# Recognition of a BrnT Family Toxin by a Nanobody

The target was a BrnT family toxin from Burkholderiales: MLTWDENKRRKNLSRHGIDFADVESIFDFPMYSEEDRSVNHYELRLRSLGLLRGRVISLIWAPIGDGGRIISCRYGNSYETRKYLEELFHSGAN

The starting nanobody, numbered sequentially along its chain, was: EVQLVESGGGLVQPGGSLRLSCAASGFTINLFPISWVRQAPGKGLEWIGRIGLFGRLTYNPSLKSLVTISRDNSKNTLYLQMNSLRAEDTATYYCAKPNHMYYAGSGNINELDYWGQGTTVTVSS

The predicted pose of the binder on its target:
Amino acid sequence: MLTWDENKRRKNLSRHGIDFADVESIFDFPMYSEEDRSVNHYELRLRSLGLLRGRVISLIWAPIGDGGRIISCRYGNSYETRKYLEELFHSGAN
Amino acid sequence: EVQLVESGGGLVQPGGSLRLSCAASGFTINLFPISWVRQAPGKGLEWIGRIGLFGRLTYNPSLKSLVTISRDNSKNTLYLQMNSLRAEDTATYYCAKPNHMYYAGSGNINELDYWGQGTTVTVSS
């Protein structure tokens, strides 16, 4: 089950045009994920590059049991888009 | 070190049931989509199903009525329950993990990077 802070959901929708409620679908497609160590947290946070409606997005989230808490989400810049394609799709013929 | 160890195979009569286990180490099982795959003697690999992030289950449509996948996160262990077994279900059963965290809707075996040694199930009278 995905959860989030409602104030963060509203701010993210206003600032980035992405509603946290729509994010679950990115887990239906390949993702590139790494730990997010931007601040010393005692909870595990991941930065995931994924696909939302044909566009690459960058998601910060914390896995919790069989679910997760969404922290922020934005569209990927050109570097992140290239990284997603190079890391996950261009070598799909492994 | 990533390791997957299957167990619970053996001889079972037609119509019987069996539960296989896949003990994982070196990673947290609920962070990755994990698949069950089988190989009958002299045949190719056949994808059975997957449990992914958030416990999302996807099954091979031809096997869906025979199998149930579950996991126990506290034991870092994945299970395959098989019912109404037939001789054609005789195979070596593997669990397998991709390198990347992702959730695909298809049974793409080529995306599985880490495999266990397998456990053998023999269905005969």
């Amino acid at each position: 089950m995905l959860t989030w802070d409602e104030n963060k959901r509203r701010k993210n929708l206003s600032r980035h045009g992405i509603d946290f409620a729509d994010v679950e679908s990115i887990f239906d497609f390949p993702m590139y994920s790494e730990e997010d160590r931007s601040v010393n947290h005692y909870e595990l946070r991941l930065r995931s590059l994924g696909l939302l409606r044909g566009r690459v997005i960058s998601l910060i989230w914390a896995p919790i049991g069989d679910g997760g808490r969404i922290i922020s989400c934005r569209y990927g810049n050109s570097y992140e888009t290239r990284k997603y394609l190079e890391e996950l799709f261009h070598s799909g013929a492994n | 070190e990533v390791q997957l160890v299957e167990s619970g195979g053996g001889l079972v009569q037609p119509g019987g049931s069996l539960r296989l286990s896949c003990a994982a180490s070196g990673f947290t099982i609920n962070l990755f989509p994990i698949s069950w795959v089988r190989q009958a003697p002299g045949k190719g690999l056949e994808w059975i199903g997957r449990i992914g992030l958030f416990g999302r289950l996807t099954y091979n449509p031809s096997l869906k009525s025979l199998v149930t996948i579950s996991r126990d996160n506290s034991k870092n262990t994945l299970y395959l329950q098989m019912n109404s077994l037939r001789a054609e279900d005789t195979a070596t059963y593997y669990c397998a993990k991709p390198n990347h965290m992702y959730y695909a809707g298809s049974g793409n075996i080529n995306e599985l990077d880490y495999w266990g040694q397998g456990t053998t199930v023999t269905v005969s009278s």

Structures and binding effects alike were computed, not measured, and may be mistaken.

## The binder's three CDR loops

The first mutant changed the binder's asparagine 30 to aspartate in CDR1, along with histidine 100 to alanine and tyrosine 102 to tryptophan in CDR3. It underperformed the starting design in silico. Neither molecule could be placed reliably on the target, so contacts offered no explanation, and the starting design remained the incumbent, the best so far.

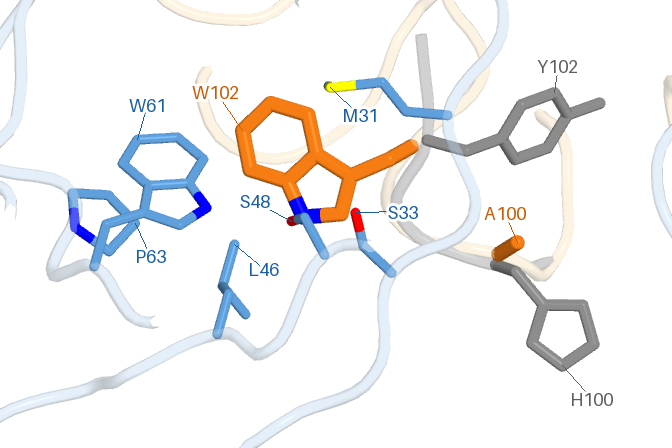
Tyrosine 102 to tryptophan and histidine 100 to alanine, with the old binder overlaid on the new pose, old side chains gray, new ones orange and target residues such as Met31, Leu46 and Trp61 blue. Only one of the repeated predictions is pictured each time, with dashes for its possible hydrogen bonds; the text follows the consensus of the predictions, so the two can differ.

Mutating asparagine 30 to lysine on its own also gave a design that underperformed in silico. The binding mode stayed uncertain, leaving the role of the added charge unknown.

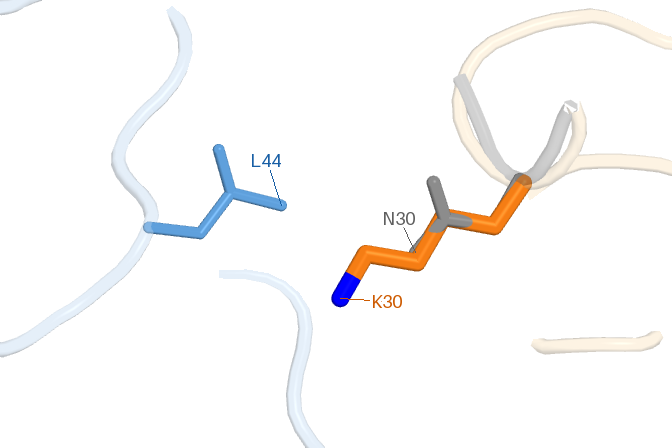
Asparagine 30 to lysine, overlaid near target Leu44.

With phenylalanine 54 changed to leucine in CDR2, the next mutant outperformed the incumbent in silico and replaced it. A defined pose emerged, in which Leu54 nestled against the target's Leu2, Phe27, Trp61 and Gly67. This largely nonpolar site plausibly accommodated a branched aliphatic side chain more easily than a larger, rigid ring.

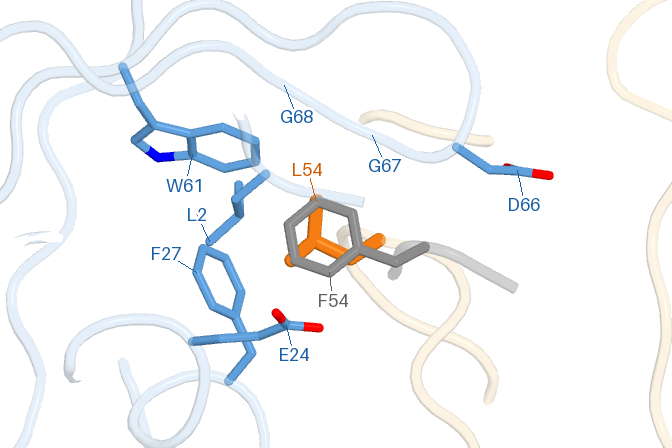
Phenylalanine 54 to leucine, among target Leu2, Phe27, Trp61 and Gly67.

Two CDR3 mutations, tyrosine 103 to lysine and alanine 104 to isoleucine, together underperformed in silico. Tyr103 had rested on the target's Phe29, Pro30 and Met31 and shared a backbone hydrogen bond with Met31, while Ala104 had only grazed that stretch. The mutant had no dependable pose, and neither mutation could be singled out as the cause.

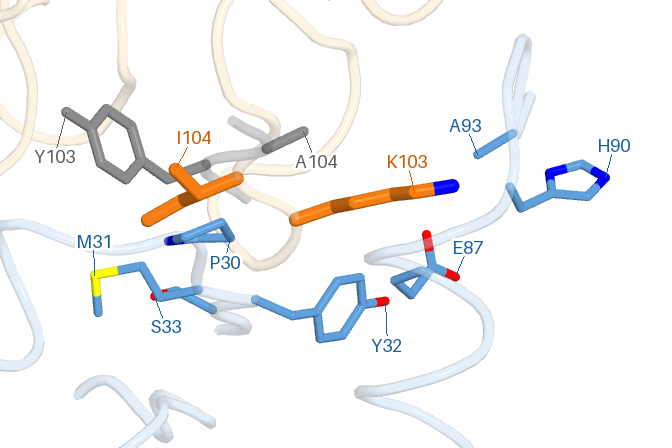
Tyrosine 103 to lysine and alanine 104 to isoleucine, overlaid on the earlier pose near target Pro30, Met31 and Tyr32.

Leucine 53 to phenylalanine in CDR2 was paired with tyrosine 103 to serine. This mutant outperformed in silico, and both mutations were kept. Phe53 retained the leucine's contacts with the target's Phe27, Leu46 and Trp61 and also reached its Ser33. Ser103 gave up the tyrosine's packing and backbone bond, and the binder's Arg56 lost a hydrogen bond to the backbone of target Glu24. Fuller coverage of the aromatic patch may have outweighed these losses, though the two mutations were not separated.

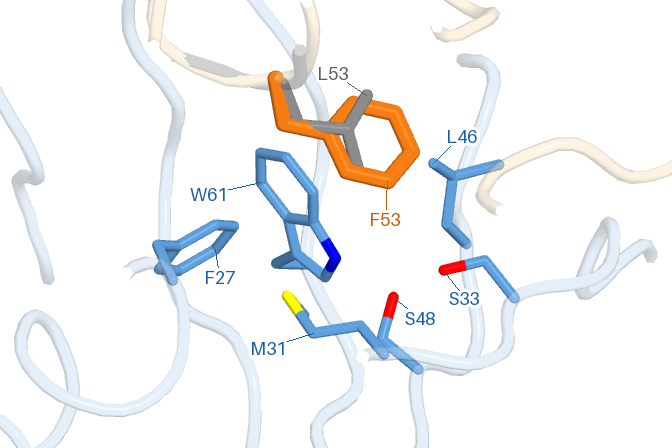
Leucine 53 to phenylalanine, with target Phe27, Ser33, Leu46 and Trp61.

## Around the target's Pro63, Gly65, Glu24 and Asp28

A mutant carrying asparagine 30 to glutamine and, in CDR3, asparagine 108 to phenylalanine underperformed in silico. Asn30 had hydrogen-bonded to the backbone of target Gly65, whereas glutamine merely brushed that residue and nearby Pro63, perhaps because its extra methylene misplaced the amide. Phe108 found no lasting partner to replace the asparagine's faint contact with target Ser91.

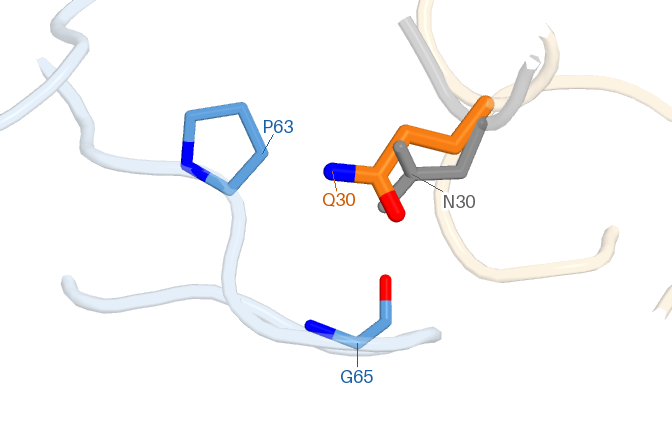
Asparagine 30 to glutamine, beside target Pro63 and Gly65.

Leucine 31 to phenylalanine in CDR1, arginine 56 to tyrosine in CDR2 and serine 103 to lysine came next, and the combination underperformed by a wide margin in silico. In the incumbent, Leu31 lay against the target's Leu44 and Pro63, and Arg56 formed salt bridges with its Glu24 and Asp28. Tyrosine could not supply that positive charge, a possible cause, but the mutant lacked a reliable pose in which to examine it.

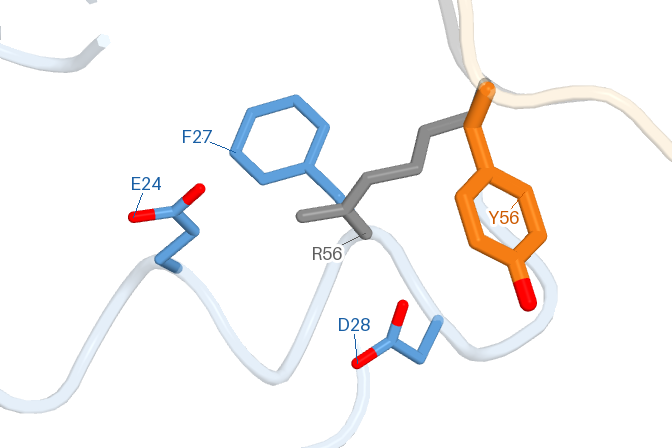
Arginine 56 to tyrosine, overlaid on the earlier pose near target Glu24, Phe27 and Asp28.

When asparagine 30 to glutamine was combined with arginine 56 to methionine, the mutant greatly underperformed in silico. No clear binding mode remained. Methionine offered a long, flexible chain but no charge for the target's acidic pair. Because the earlier Gln30 mutant had suffered less, suspicion fell mainly on the missing arginine.

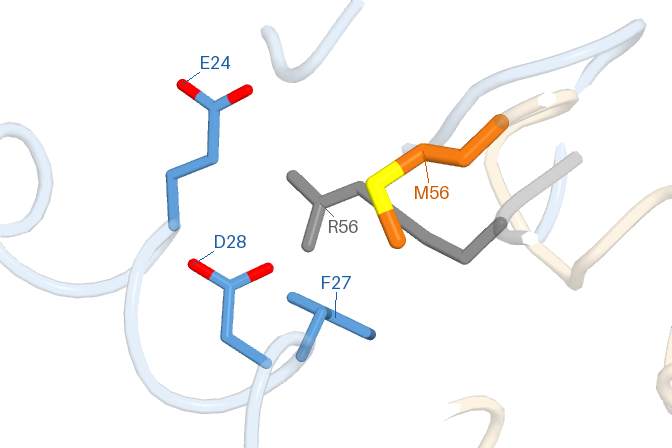
Arginine 56 to methionine, with target Glu24, Phe27 and Asp28.

Changing leucine 31 to methionine and histidine 100 to tryptophan likewise produced a mutant that underperformed severely in silico. Its placement was uncertain. His100 had made no persistent target contact, so the cost may have come from the bulk of tryptophan or from disturbing the fit of Leu31 against target Leu44 and Pro63.

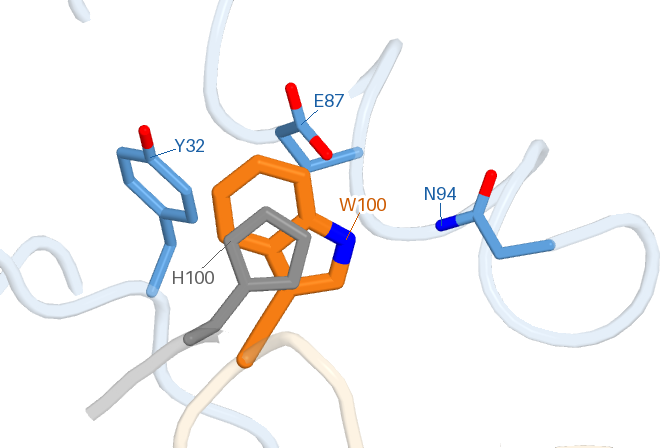
Histidine 100 to tryptophan, with target Tyr32, Glu87 and Asn94.

## CDR2 and the target's aromatic patch

Glycine 55 to alanine and threonine 58 to alanine in CDR2 were joined by alanine 104 to leucine. In silico, the triple mutant outperformed the incumbent and took its place. Ala55 settled against target Asp66, which glycine had scarcely reached, and Leu104 exchanged glancing contacts for packing against target Ser91. The binder's Ser103 also gained packing with target Met31, while position 58 stayed out of steady contact. Closer fit at several points may have contributed, but no single mutation could take the credit.

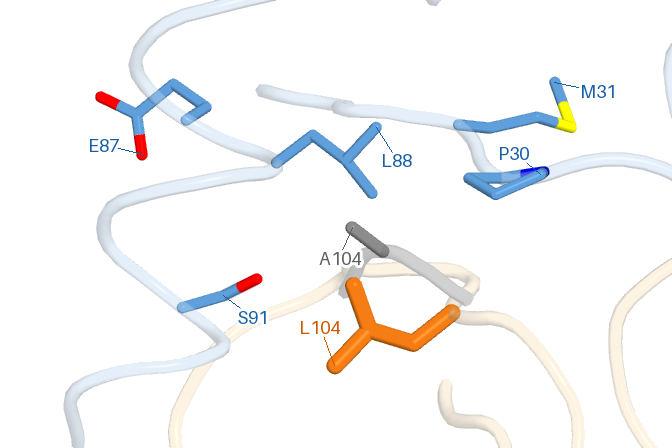
Alanine 104 to leucine, near target Pro30, Leu88 and Ser91.

The pairing of phenylalanine 53 to alanine with serine 103 to threonine underperformed in silico. Ala53 still touched the target's Phe27 but no longer reached its Ser33, Leu46 or Trp61, presumably leaving nonpolar surface uncovered. Thr103 hydrogen-bonded to the backbone of target Phe29, in place of the serine's packing and backbone bond with target Met31. Either loss could have mattered.

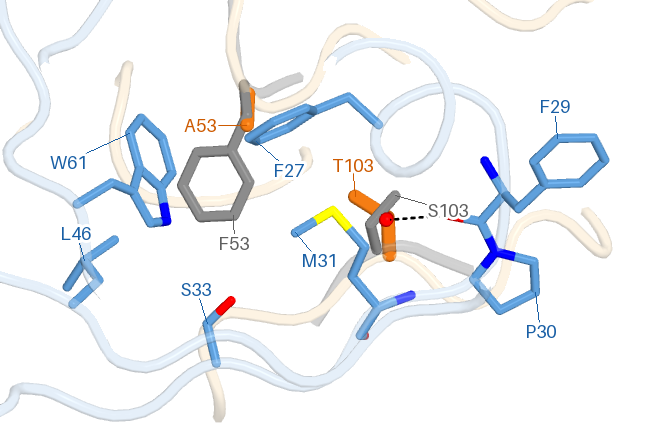
Phenylalanine 53 to alanine and serine 103 to threonine, with target Phe27, Phe29, Met31 and Trp61.

After mutation of leucine 54 to aspartate and leucine 104 to glutamate, the design underperformed heavily in silico. It had no trustworthy pose. Leu54 had been seated against the target's Leu2, Phe27 and Gly67, and Leu104 against its Ser91. Burying a carboxylate at position 54 would be expected to carry a steep desolvation cost, though the glutamate may have shared the blame.

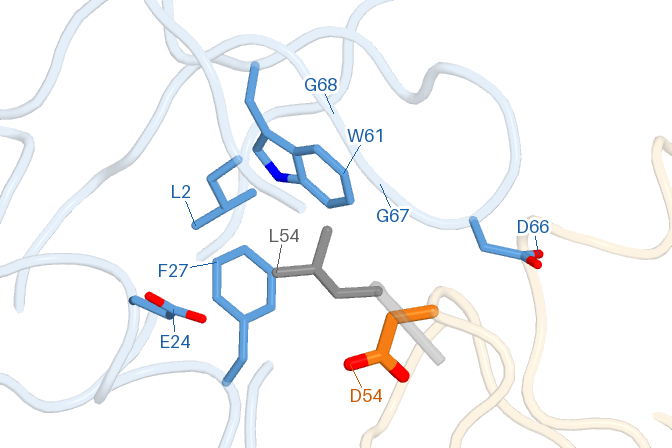
Leucine 54 to aspartate, among target Leu2, Glu24, Phe27 and Asp66.

Arginine 56 to leucine was tested alone and underperformed the incumbent by a large margin in silico. The salt bridges to the target's Glu24 and Asp28 gave way to packing against its Phe27, and the binder's Leu104 gained contact with target Phe29. These nonpolar gains did not compensate. By isolating position 56, this mutant gave the clearest sign that charge pairing there supported the predicted binding.

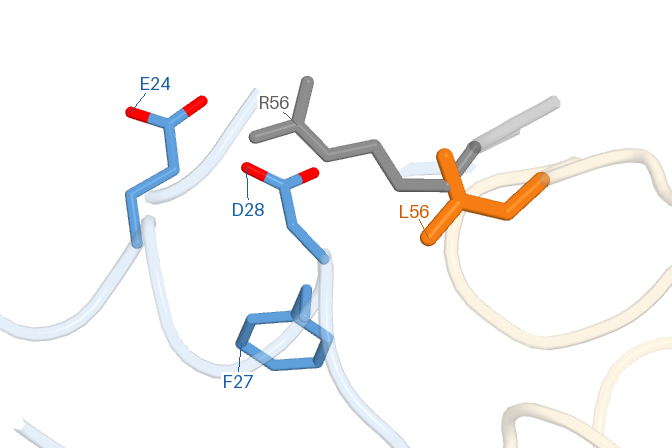
Arginine 56 to leucine, beside target Glu24, Phe27 and Asp28.

Another mutant combined phenylalanine 53 to arginine, leucine 54 to phenylalanine and tyrosine 102 to glycine, and it sharply underperformed in silico. No convincing pose was found. The mutations put a charge where Phe53 had covered nonpolar surface, reversed the earlier gain at position 54, and removed a ring that had leaned on target Tyr32 and Ser91. Each was a plausible liability.

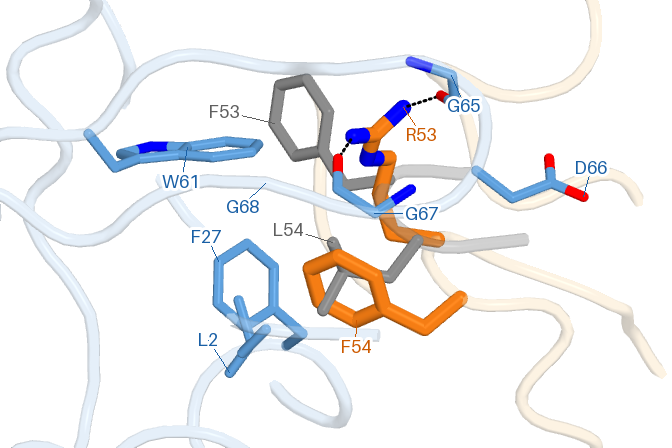
Leucine 54 to phenylalanine and phenylalanine 53 to arginine, with target Leu2, Phe27 and Trp61.

Asparagine 30 to valine, arginine 56 to isoleucine and asparagine 108 to aspartate, taken together, underperformed greatly in silico. The pose again became uncertain. Valine could not reproduce the side-chain hydrogen bond to target Gly65, nor isoleucine the salt bridges to target Glu24 and Asp28. Asn108 had only skimmed the target's Ser91 and Gly92, so its part was unclear.

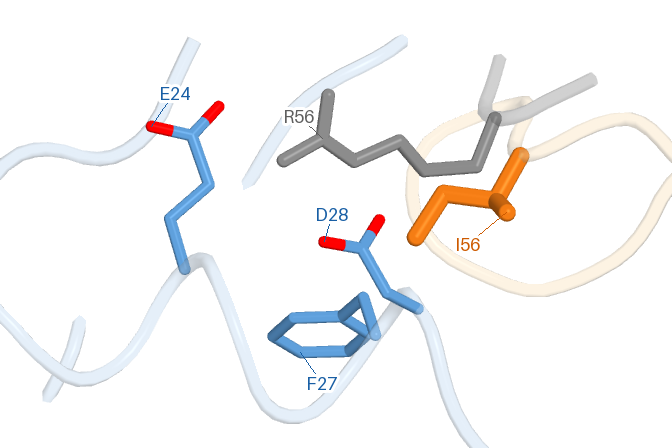
Arginine 56 to isoleucine, near target Glu24, Phe27 and Asp28.

## CDR3 and the target segment from Pro30 to Ser33

The single mutation of tyrosine 102 to glycine caused the design to underperform drastically in silico. Packing against the target's Tyr32 and Ser91 vanished and the binder shifted, leaving Gly102 in slight contact with target Phe27, Phe29, Pro30 and Met31. CDR2 picked up some new contacts, but Leu31 lost target Leu44, and Phe53 lost target Ser33 and Leu46. The tyrosine therefore seemed to help hold the whole binder in register, through its ring or by keeping the loop less flexible.

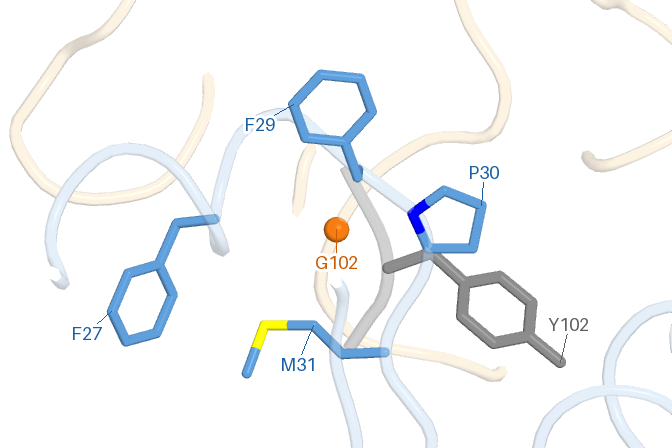
Tyrosine 102 to glycine, overlaid in the new pose near target Phe27, Phe29, Pro30 and Met31.

Proline 33 to serine in CDR1, together with glycine 105 to valine in CDR3, outperformed in silico, and the mutant became the incumbent. The contacts did little to explain this. The binder's residue 33 had no steady partner before or after, Val105 only grazed target Pro30 and Phe89, and the binder's Glu111 lost its packing with target Ser91.

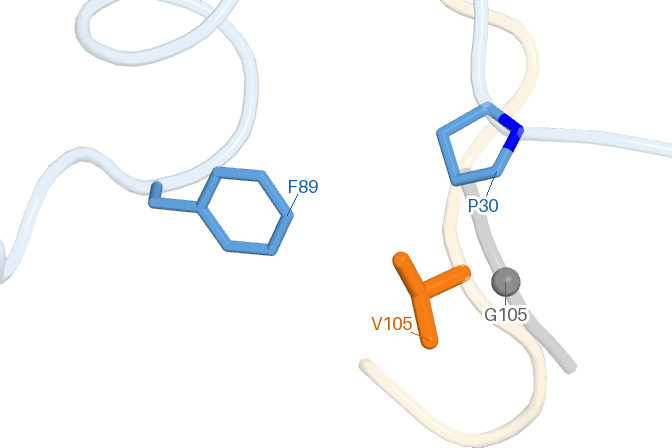
Glycine 105 to valine, beside target Pro30 and Phe89.

With leucine 54 changed to phenylalanine and arginine 56 to glycine, the next mutant underperformed markedly in silico and could not be docked with confidence. It gave up both the leucine's fit against target Leu2, Phe27, Trp61 and Gly67 and the arginine's salt bridges. The large drop agreed with the single mutants at these two positions.

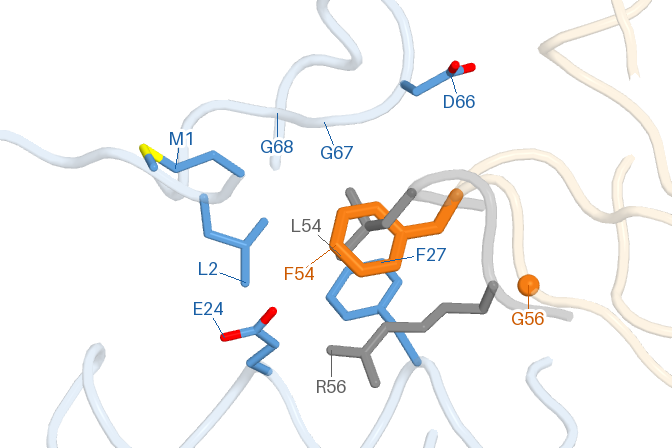
Leucine 54 to phenylalanine and arginine 56 to glycine, with target Leu2, Glu24 and Phe27.

Arginine 56 to lysine, accompanied by serine 103 to proline, underperformed by a wide margin in silico. Lys56 kept the salt bridge to target Asp28 and lay against target Phe27, but lost target Glu24. Pro103, lacking an amide hydrogen, no longer made the backbone bond to target Met31. The pose shifted, parting the binder's Met101 from target Ser33, with which it had shared a backbone bond, and its Tyr102 from target Tyr32. Lysine's narrower hydrogen-bonding reach, disrupted backbone pairing or both may have been responsible.

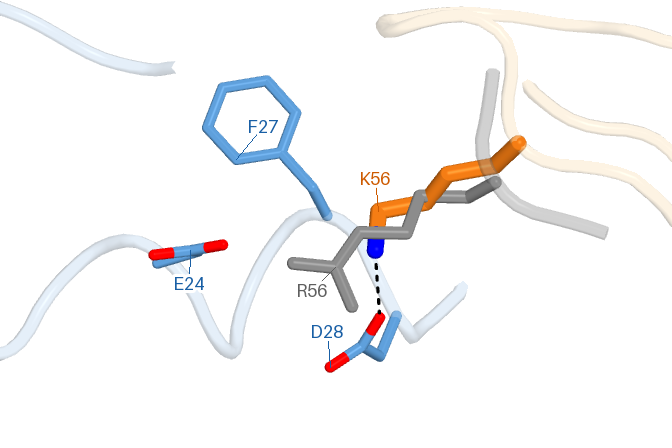
Arginine 56 to lysine, with target Glu24, Phe27 and Asp28.

## The interface as a whole

The best design carried Ser33, Phe53, Leu54, Ala55, Ala58, Ser103, Leu104 and Val105. It far outperformed the starting nanobody in silico, and its interface was predicted with moderate confidence.

Its sequence was: EVQLVESGGGLVQPGGSLRLSCAASGFTINLFSISWVRQAPGKGLEWIGRIGFLARLAYNPSLKSLVTISRDNSKNTLYLQMNSLRAEDTATYYCAKPNHMYSLVSGNINELDYWGQGTTVTVSS

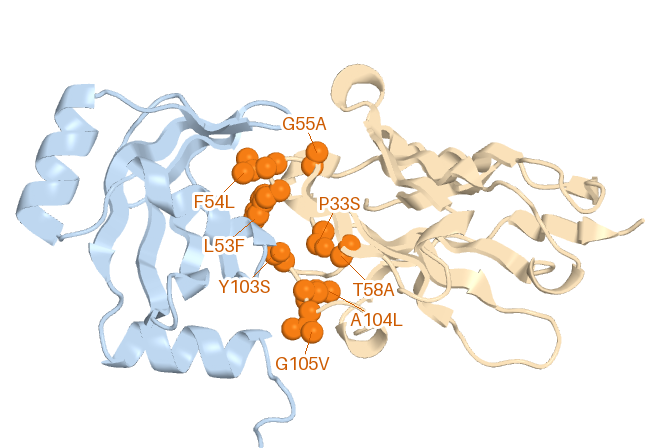
The final complex, with the target pale blue, the binder pale orange and side chains differing from the start as orange spheres.

The predictions favored a CDR2 that covered the target's Phe27 and Trp61 with an aromatic ring at position 53 and a leucine at 54, while an arginine at 56 paired with target Glu24 and Asp28. In CDR3 they favored tyrosine at 102, set against target Tyr32 and hydrogen-bonded to target Glu87, flanked by Met101 and Ser103 in backbone pairing with the target's Ser33 and Met31. Single mutants supported the choices at 54, 56 and 102, whereas the rest were inferred from combinations or contacts.

At the rim, the preferred design used a short amide at 30 for the backbone of target Gly65 and a leucine at 31 for target Leu44 and Pro63. Its Ala55 and framework residues Arg71 and Asn73 met target Asp66. The predictions argued against uncharged residues at 56, phenylalanine at 54 and glycine at 102 and, less directly, against charges at 53 or 54, a small side chain at 53 and proline at 103.